The target was a SPOR domain-containing protein from Sphingomonas, possibly a single domain of it. The site combined strand residues, including Y123, V161, Y162, R164 and L178, with loops around I98, P114 to S121, D176 and E183.

Target sequence: MFGAVAVAAVLPAASQAQEQPSTELVLYPKGNYKGAGRHIAGASQSMQLFTVRSVKIPEGMSWELCSGNTFTGCTEFPKSDPGMVMTVRSVRPVAPKITTISGAVGTAVAGPNPSMRGMASEYFVAPATNGARVEVPEGSAEAMSRRAREFCRTRGWRMAVYARLQTLEGRSFLADVLCADNE

Starting minibinder, 73 residues: QDRDDEAAIDAIRFFLENPNLLTARQAVHLYRVFRDYLEWNKRPGSEDERELRRLLEILREQLRRFLRRQAAQ

Predicted structure:
């Protein structure tokens, strides 16, 4: 039997390899992270009702725990909490947000793509298109520069004057993109 | 909102802790975008706005020193 099937197992398992830090939300029925925890890897718009008394939030992440289905009645947890009480029916991770400067330039506010917009440039902490972070699968400086310029052009700028790569779970994404019309 | 200011604070701190990531010209662009953001999103009495102003001033002073050294060379 070919170990090539393990290639797919290796790639999906990289997000849950036993050597990697957990990226899962864990809901606990008792305080101080006790009891049988429910592990949740991503957004769940409807789950069996769970009374949470403590929650583990992976380092560097923030999650919304919501009392209603489809992300209604939400409370954000930017870090683990050893003592709280909440009935939860939906959950989702929350990306870092930077408010766009929308009041001076109109009402077109980017939904999941927050930025800081100035008079001559715009800074994006976590550039996204169609609700997804901009990936740079090549992982090279050339690809980063090309994709950053393309991103800035979709936002009405001529160029990207700075960009970097951020690695998340073994994948490379654009981060800290600074768009401008010159230089 | 407080979350947006926290993200801006984190971003400025990141670049202050990693000054070699930017050329002087790039750093000027970054300073200006934060300055403009602060001017357009004033929230008097906010603790996060006060911290953001403090960090921005630190960034401005670092830029002034860096630009002076560059001009002297």
């Amino acid at each position: 039997m070919f170990g090539a099937v393990a290639v797919a197992a290796v790639l999906p398992a990289a997000s849950q390899a036993q050597e990697q830090p957990s990226t899962e939300l864990v809901l606990y029925p008792k305080g101080n992270y006790k009891g049988a925890g429910r592990h949740i890897a991503g957004a769940s718009q409807s789950m069996q009702l769970f009374t949470v008394r403590s929650v583990k939030i992976p380092e560097g992440m923030s999650w919304e725990l919501c009392s209603g289905n489809t992300f209604t009645g939400c409370t954000e947890f930017p870090k683990s909490d050893p003592g709280m009480v909440m009935t939860v029916r939906s959950v989702r991770p929350v990306a870092p947000k930077i408010t766009t400067i929308s009041g001076a330039v109109g009402t077109a506010v980017a939904g999941p793509n927050p930025s800081m917009r100035g008079m001559a440039s715009e800074y994006f902490v976590a550039p996204a298109t169609n609700g997804a972070r901009v990936e740079v699968p090549e992982g090279s400086a050339e690809a980063m520069s090309r994709r950053a310029r393309e991103f800035c052009r979709t936002r009405g700028w001529r160029m990207a004057v700075y960009a970097r790569l951020q690695t998340l779970e073994g994948r490379s994404f654009l981060a800290d993109v600074l768009c401008a019309d010159n230089e | 909102q407080d979350r947006d200011d926290e993200a801006a604070i984190d971003a400025i701190r990141f670049f202050l802790e990693n000054p070699n990531l930017l050329t002087a010209r790039q750093a000027v662009h970054l300073y200006r975008v934060f300055r403009d953001y602060l001017e357009w999103n004033k929230r008097p009495g906010s603790e996060d706005e006060r911290e953001l102003r403090r960090l921005l001033e630190i960034l401005r002073e670092q830029l002034r020193r860096f630009l002076r050294r560059q001009a002297a060379q």

All structures and binding outcomes here came from computation, and none was measured.

The starting binder met the site mainly with two helices. On helix 1, A11 lay against target Y123, F14 against R164, and F15 against Y123, Y162 and D176. On helix 2, L30, V33 and F34 also gathered around target Y123, while Q26 and D36 hydrogen-bonded to the target backbone at V161 and M119. This was the first working design, the best so far, on which variants were built. All mutations are in the binder.

For R3F+F15L, predicted binding to the target was lower. The variant could not be placed reliably on the target. In helix 1, R3 had only grazed target K97, whereas F15 had spanned target Y123, Y162 and D176. Leucine keeps the hydrophobic character but lacks the broad ring that suits neighbouring tyrosines, making it the likelier cause, though the mutations were not separated.

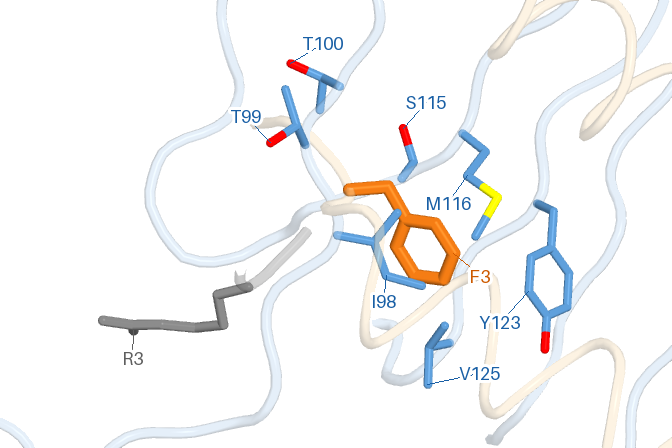
R3F laid onto the earlier pose near target I98, M116 and Y123, with the old side chain gray, the new one orange and target residues blue. These views use one predicted model apiece and draw its polar contacts as dashes; the text counts only contacts that most of the models share.

D4P+F14M+V33Y greatly weakened predicted binding, and no dependable pose emerged. Binder D4 had been marginal, just reaching target K97, but proline can disturb a helix. F14M removed the ring lying against target R164. V33Y put a large aromatic where valine already met target M116, R117, E122 and Y123, so crowding was another plausible cost.

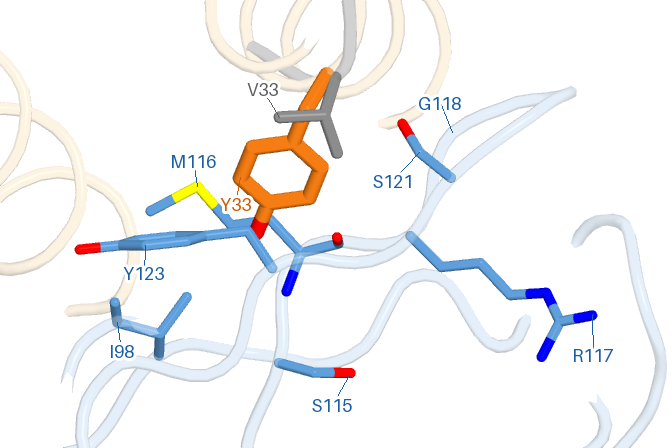
V33Y laid onto the earlier pose, with target M116, R117, S121 and Y123.

The A8Y+L30F variant was predicted to be a much weaker binder than the working design. Its placement was uncertain. Binder A8 had rested against target M116 from helix 1, and L30 against target Y123 from helix 2. Both mutations added bulk where contact already existed, and either may have held the helices off the surface.

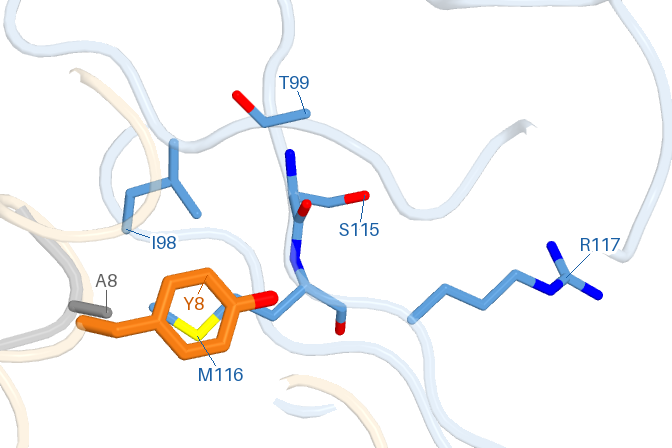
A8Y laid onto the earlier pose, with target I98, S115, M116 and R117.

Relative to the working design, H29S+D36V made the modelled interaction far weaker, again without a trustworthy pose. On helix 2, H29 had covered target V161 and L178, which serine is probably too short to do. Binder D36 had lain along target G118 and M119 and accepted a hydrogen bond from the M119 backbone, something a valine side chain cannot do.

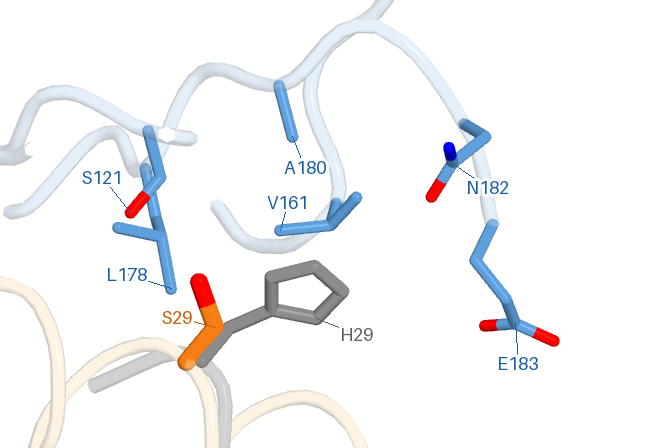
H29S laid onto the earlier pose, with target V161, L178, A180 and E183.

Engineered into the working design, V33A+Y37W tightened predicted binding by a large margin. Both positions lie on helix 2. Where valine had touched target M116, R117, E122 and Y123, alanine sat against target S121. Tryptophan kept the tyrosine's contact with target M116, offering a wider ring to the methionine. The pose shifted, bringing binder H29 onto target A180 and binder L30 onto target L178. The smaller residue at 33 may have let the helix settle closer, although the gain belonged to the pair. Both mutations were carried forward.

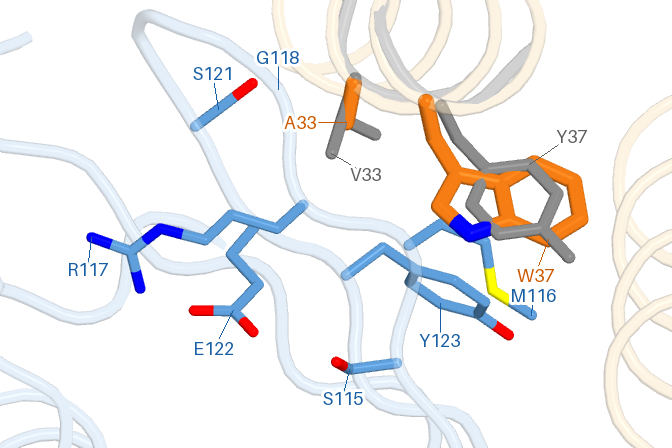
V33A+Y37W with the old binder laid onto the new pose, beside target M116, R117, S121 and Y123.

Versus the updated working design, D10E+L22M+R32G was predicted to bind better. On helix 1, D10 had made no lasting contact, but the longer glutamate reached target I98, presumably with its methylene groups. In the binder's loop, M22 took over the leucine's contact with target Y162. Position 32 on helix 2 only brushed target G118 and S121 before and after, so the contacts did not explain any effect of the glycine. All three mutations joined the working design.

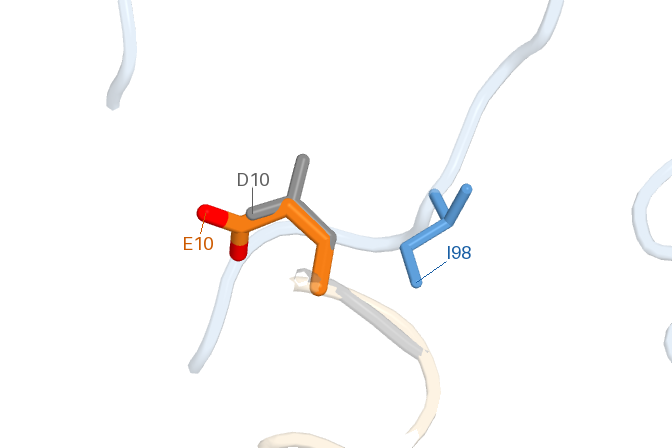
D10E with the old binder laid onto the new pose, next to target I98.

For F14D+L30A+F34R, computed binding was much lower, and the binder found no reliable position. Three hydrophobic contacts were altered at once: binder F14 with target R164, L30 with target Y123 and L178, and F34 with target M116 and Y123. Aspartate might in principle pair with the arginine, but shrinking one nonpolar side chain and charging two others probably stripped too much from the interface.

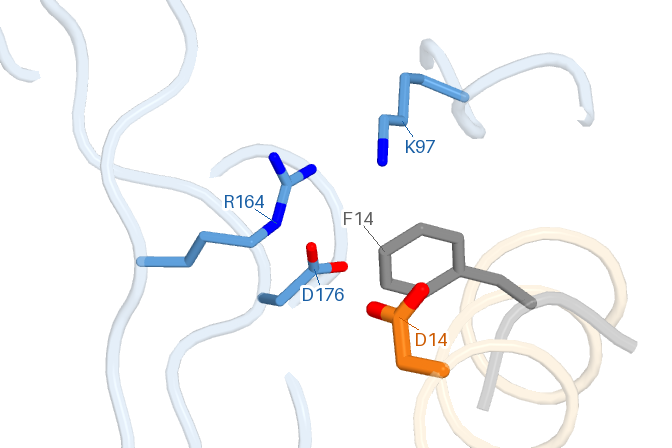
F14D laid onto the earlier pose, with target K97, R164 and D176.

F15N+Q26L+W40Y sharply weakened predicted binding and left the pose unresolved. Asparagine replaced the binder ring that met target Y123, Y162 and D176. Binder Q26 had rested on target Y162 and hydrogen-bonded to the V161 backbone, a bond that a leucine side chain cannot supply. Farther along helix 2, W40 had touched target G118 and M119. The three effects could not be told apart in this variant.

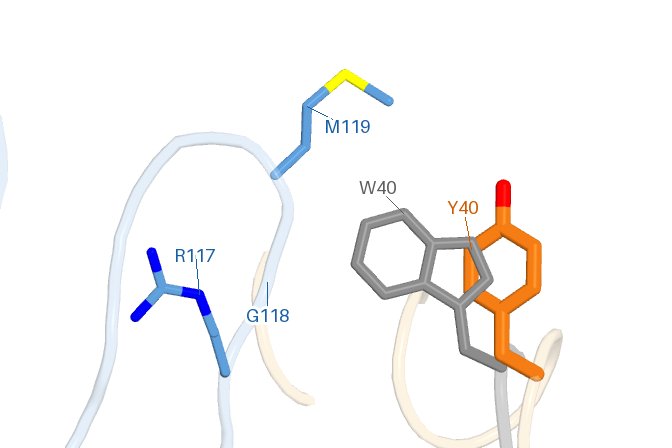
W40Y laid onto the earlier pose, with target R117, G118 and M119.

The A7I+W40Y+I58A variant was predicted to be a stronger binder than the working design. On helix 1, A7 had hardly reached target I98, M116 and V125, while isoleucine nestled against target P114, M116 and V125, a nonpolar patch suited to a branched side chain. Binder Y40 gave up the tryptophan's contacts with target G118 and M119, but the pose shifted and binder D36 gained packing against M119. Position 58, on helix 3, had no steady contact either way. A7I was the likeliest contributor, though it was not isolated, and W40Y was evidently tolerable in this company. All three were kept in the working design.

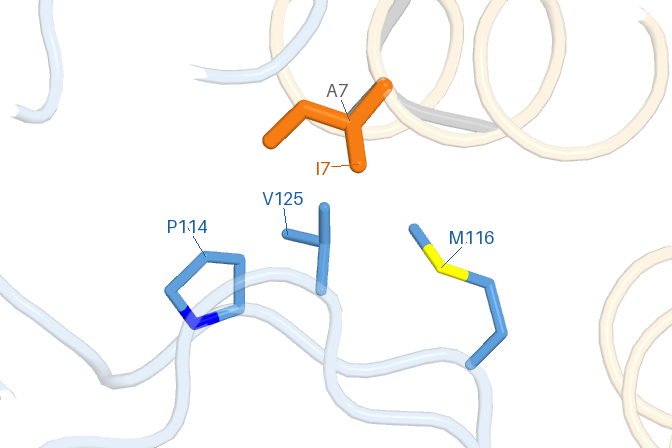
A7I with the old binder laid onto the new pose, beside target P114, M116 and V125.

Relative to this working design, A11K+F15Y+L21E made the predicted interaction much weaker. The binder took a different pose, in which none of the new residues held a contact. Binder A11 had sat against target Y123, probably with little room for a long, charged lysine. F15Y added a hydroxyl that may not have fitted among target Y123, Y162 and D176. The binder's loop residue L21 had only skimmed target Y162.

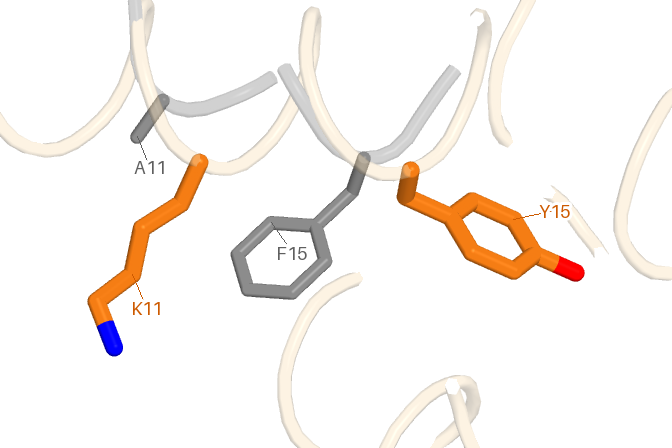
F15Y and A11K with the old binder laid onto the new pose, with no target residue near enough to draw.

Introduced into the working design, R3E+A11K+F15Y loosened predicted binding severely. Binder position 3 had no steady contact before or after. The pose was again different, and binder positions 11 and 15 lost their hold on target Y123 and its surroundings. A similar result with a different third mutation pointed to the shared A11K+F15Y pair, without showing which member mattered more.

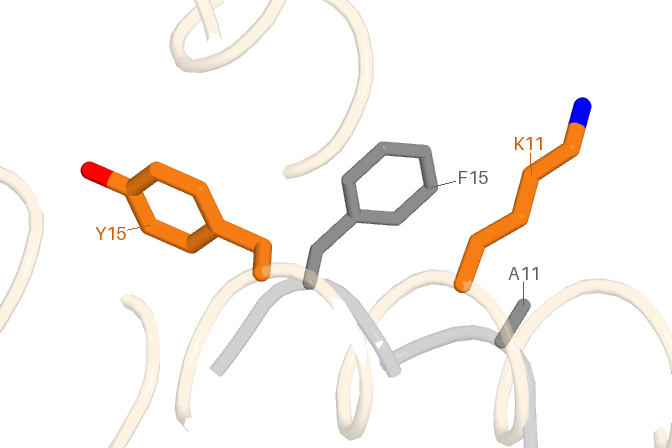
F15Y and A11K from R3E+A11K+F15Y, with the old binder laid onto the new pose and no target residue within drawing range.

Versus the working design, F14E+L21E was expected to bind far worse. Binder F14 had by then been lying against both target I98 and R164, and L21 at the edge of target Y162. The binder adopted another pose, with neither glutamate engaged. As with the variant carrying F14D, an acid near the target's arginine did not appear to make up for the lost ring, though L21E may have shared the blame.

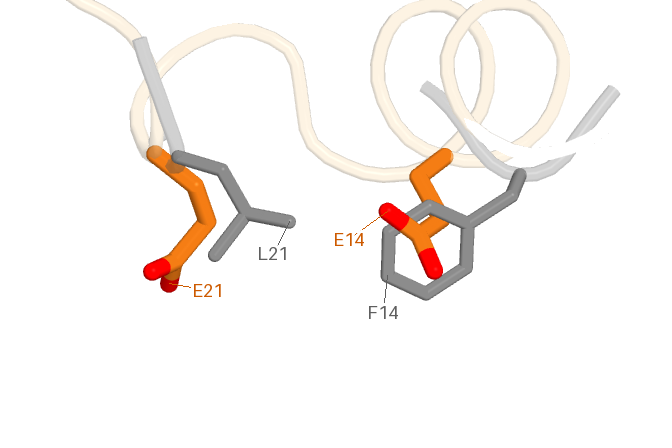
F14E+L21E with the old binder laid onto the new pose, with no target residue close enough to show.

For L21R+L30I+G32A, modelled binding fell steeply. In a different pose, binder R21 lost the leucine's faint contact with target Y162, and I30 no longer met target Y123 or L178. Binder A32 touched target D176, where the glycine had been near G118 and S121, which suggested a displaced helix more than a useful new contact. Isoleucine branches closer to the backbone than leucine, so shape may have mattered at position 30.

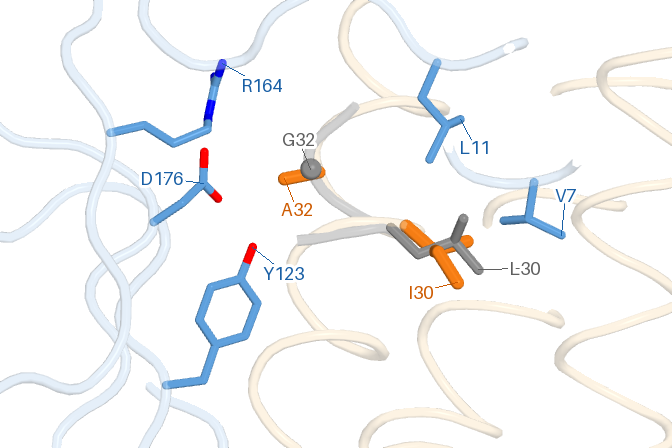
G32A and L30I with the old binder laid onto the new pose, with target V7, L11, Y123, R164 and D176.

D4M+F34L weakened predicted binding. Binder D4 had been at the fringe of target P114 and M116, and methionine made fuller contact with P114 and S115. However, binder L34 kept only target M116 and lost Y123. As the pose shifted, binder I7 came off target P114 and binder L30 came off target L178. The new contact at the edge apparently did not repay these losses.

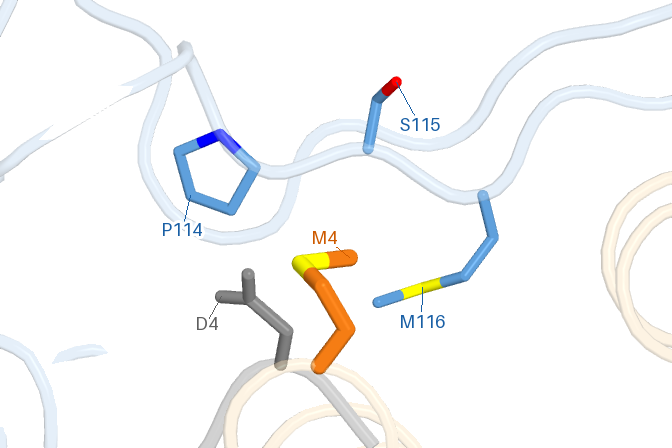
D4M beside target P114, S115 and M116.

The F15M+E17L+F34Y variant was predicted to be much the weaker binder beside the working design, and no credible pose was found. Binder E17, on helix 1, had made no regular contact. F15M removed the ring amid target Y123, Y162 and D176, while F34Y brought a hydroxyl to the contact with target M116 and Y123. Even these modest changes may have disturbed the fit around Y123.

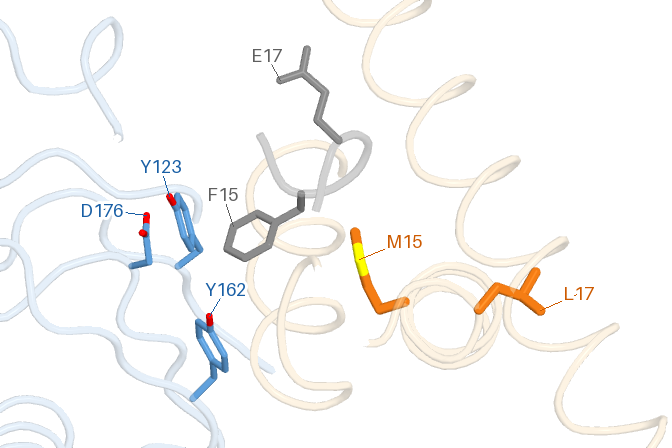
F15M and E17L laid onto the earlier pose, with target Y123, Y162 and D176.

The best design overall was A7I+D10E+L22M+R32G+V33A+Y37W+W40Y+I58A. It was predicted to bind far better than the start, with a confidently modelled interface.

Final sequence: QDRDDEIAIEAIRFFLENPNLMTARQAVHLYGAFRDWLEYNKRPGSEDERELRRLLEALREQLRRFLRRQAAQ

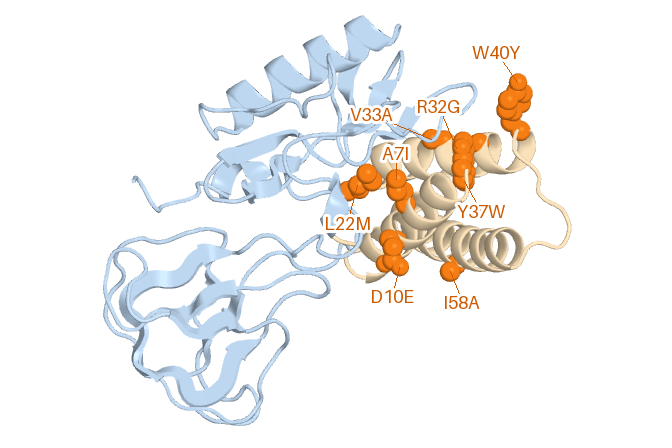
The whole final complex, with the target pale blue, the binder pale orange and side chains that differ from the start as orange spheres.

The predictions favored a hydrophobic face built around target Y123, M116 and Y162. On the binder, that meant a small A11, leucine at 30, and phenylalanine at 15 and 34, with F14 covering target I98 and R164. Every variant that altered one of these fared worse, although each carried other mutations too. Target M116 was best served by a branched hydrophobic residue at binder position 7, alanine at 8 and a large aromatic at 37, while leucine or methionine at 22 covered target Y162.

The favored design also held the target's backbone, with binder Q26 bonded to V161, H29 to N182 and D36 to M119. Alanine at binder position 33 sat close to target S121, to which the backbones of H29 and A33 both hydrogen-bonded, and H29 also covered target V161, L178 and A180. The predictions argued against charge at binder positions 11, 14, 21 and 34, against bulk at 8, 30 and 33, and against giving up a central ring or backbone hydrogen bond for a contact at the edge.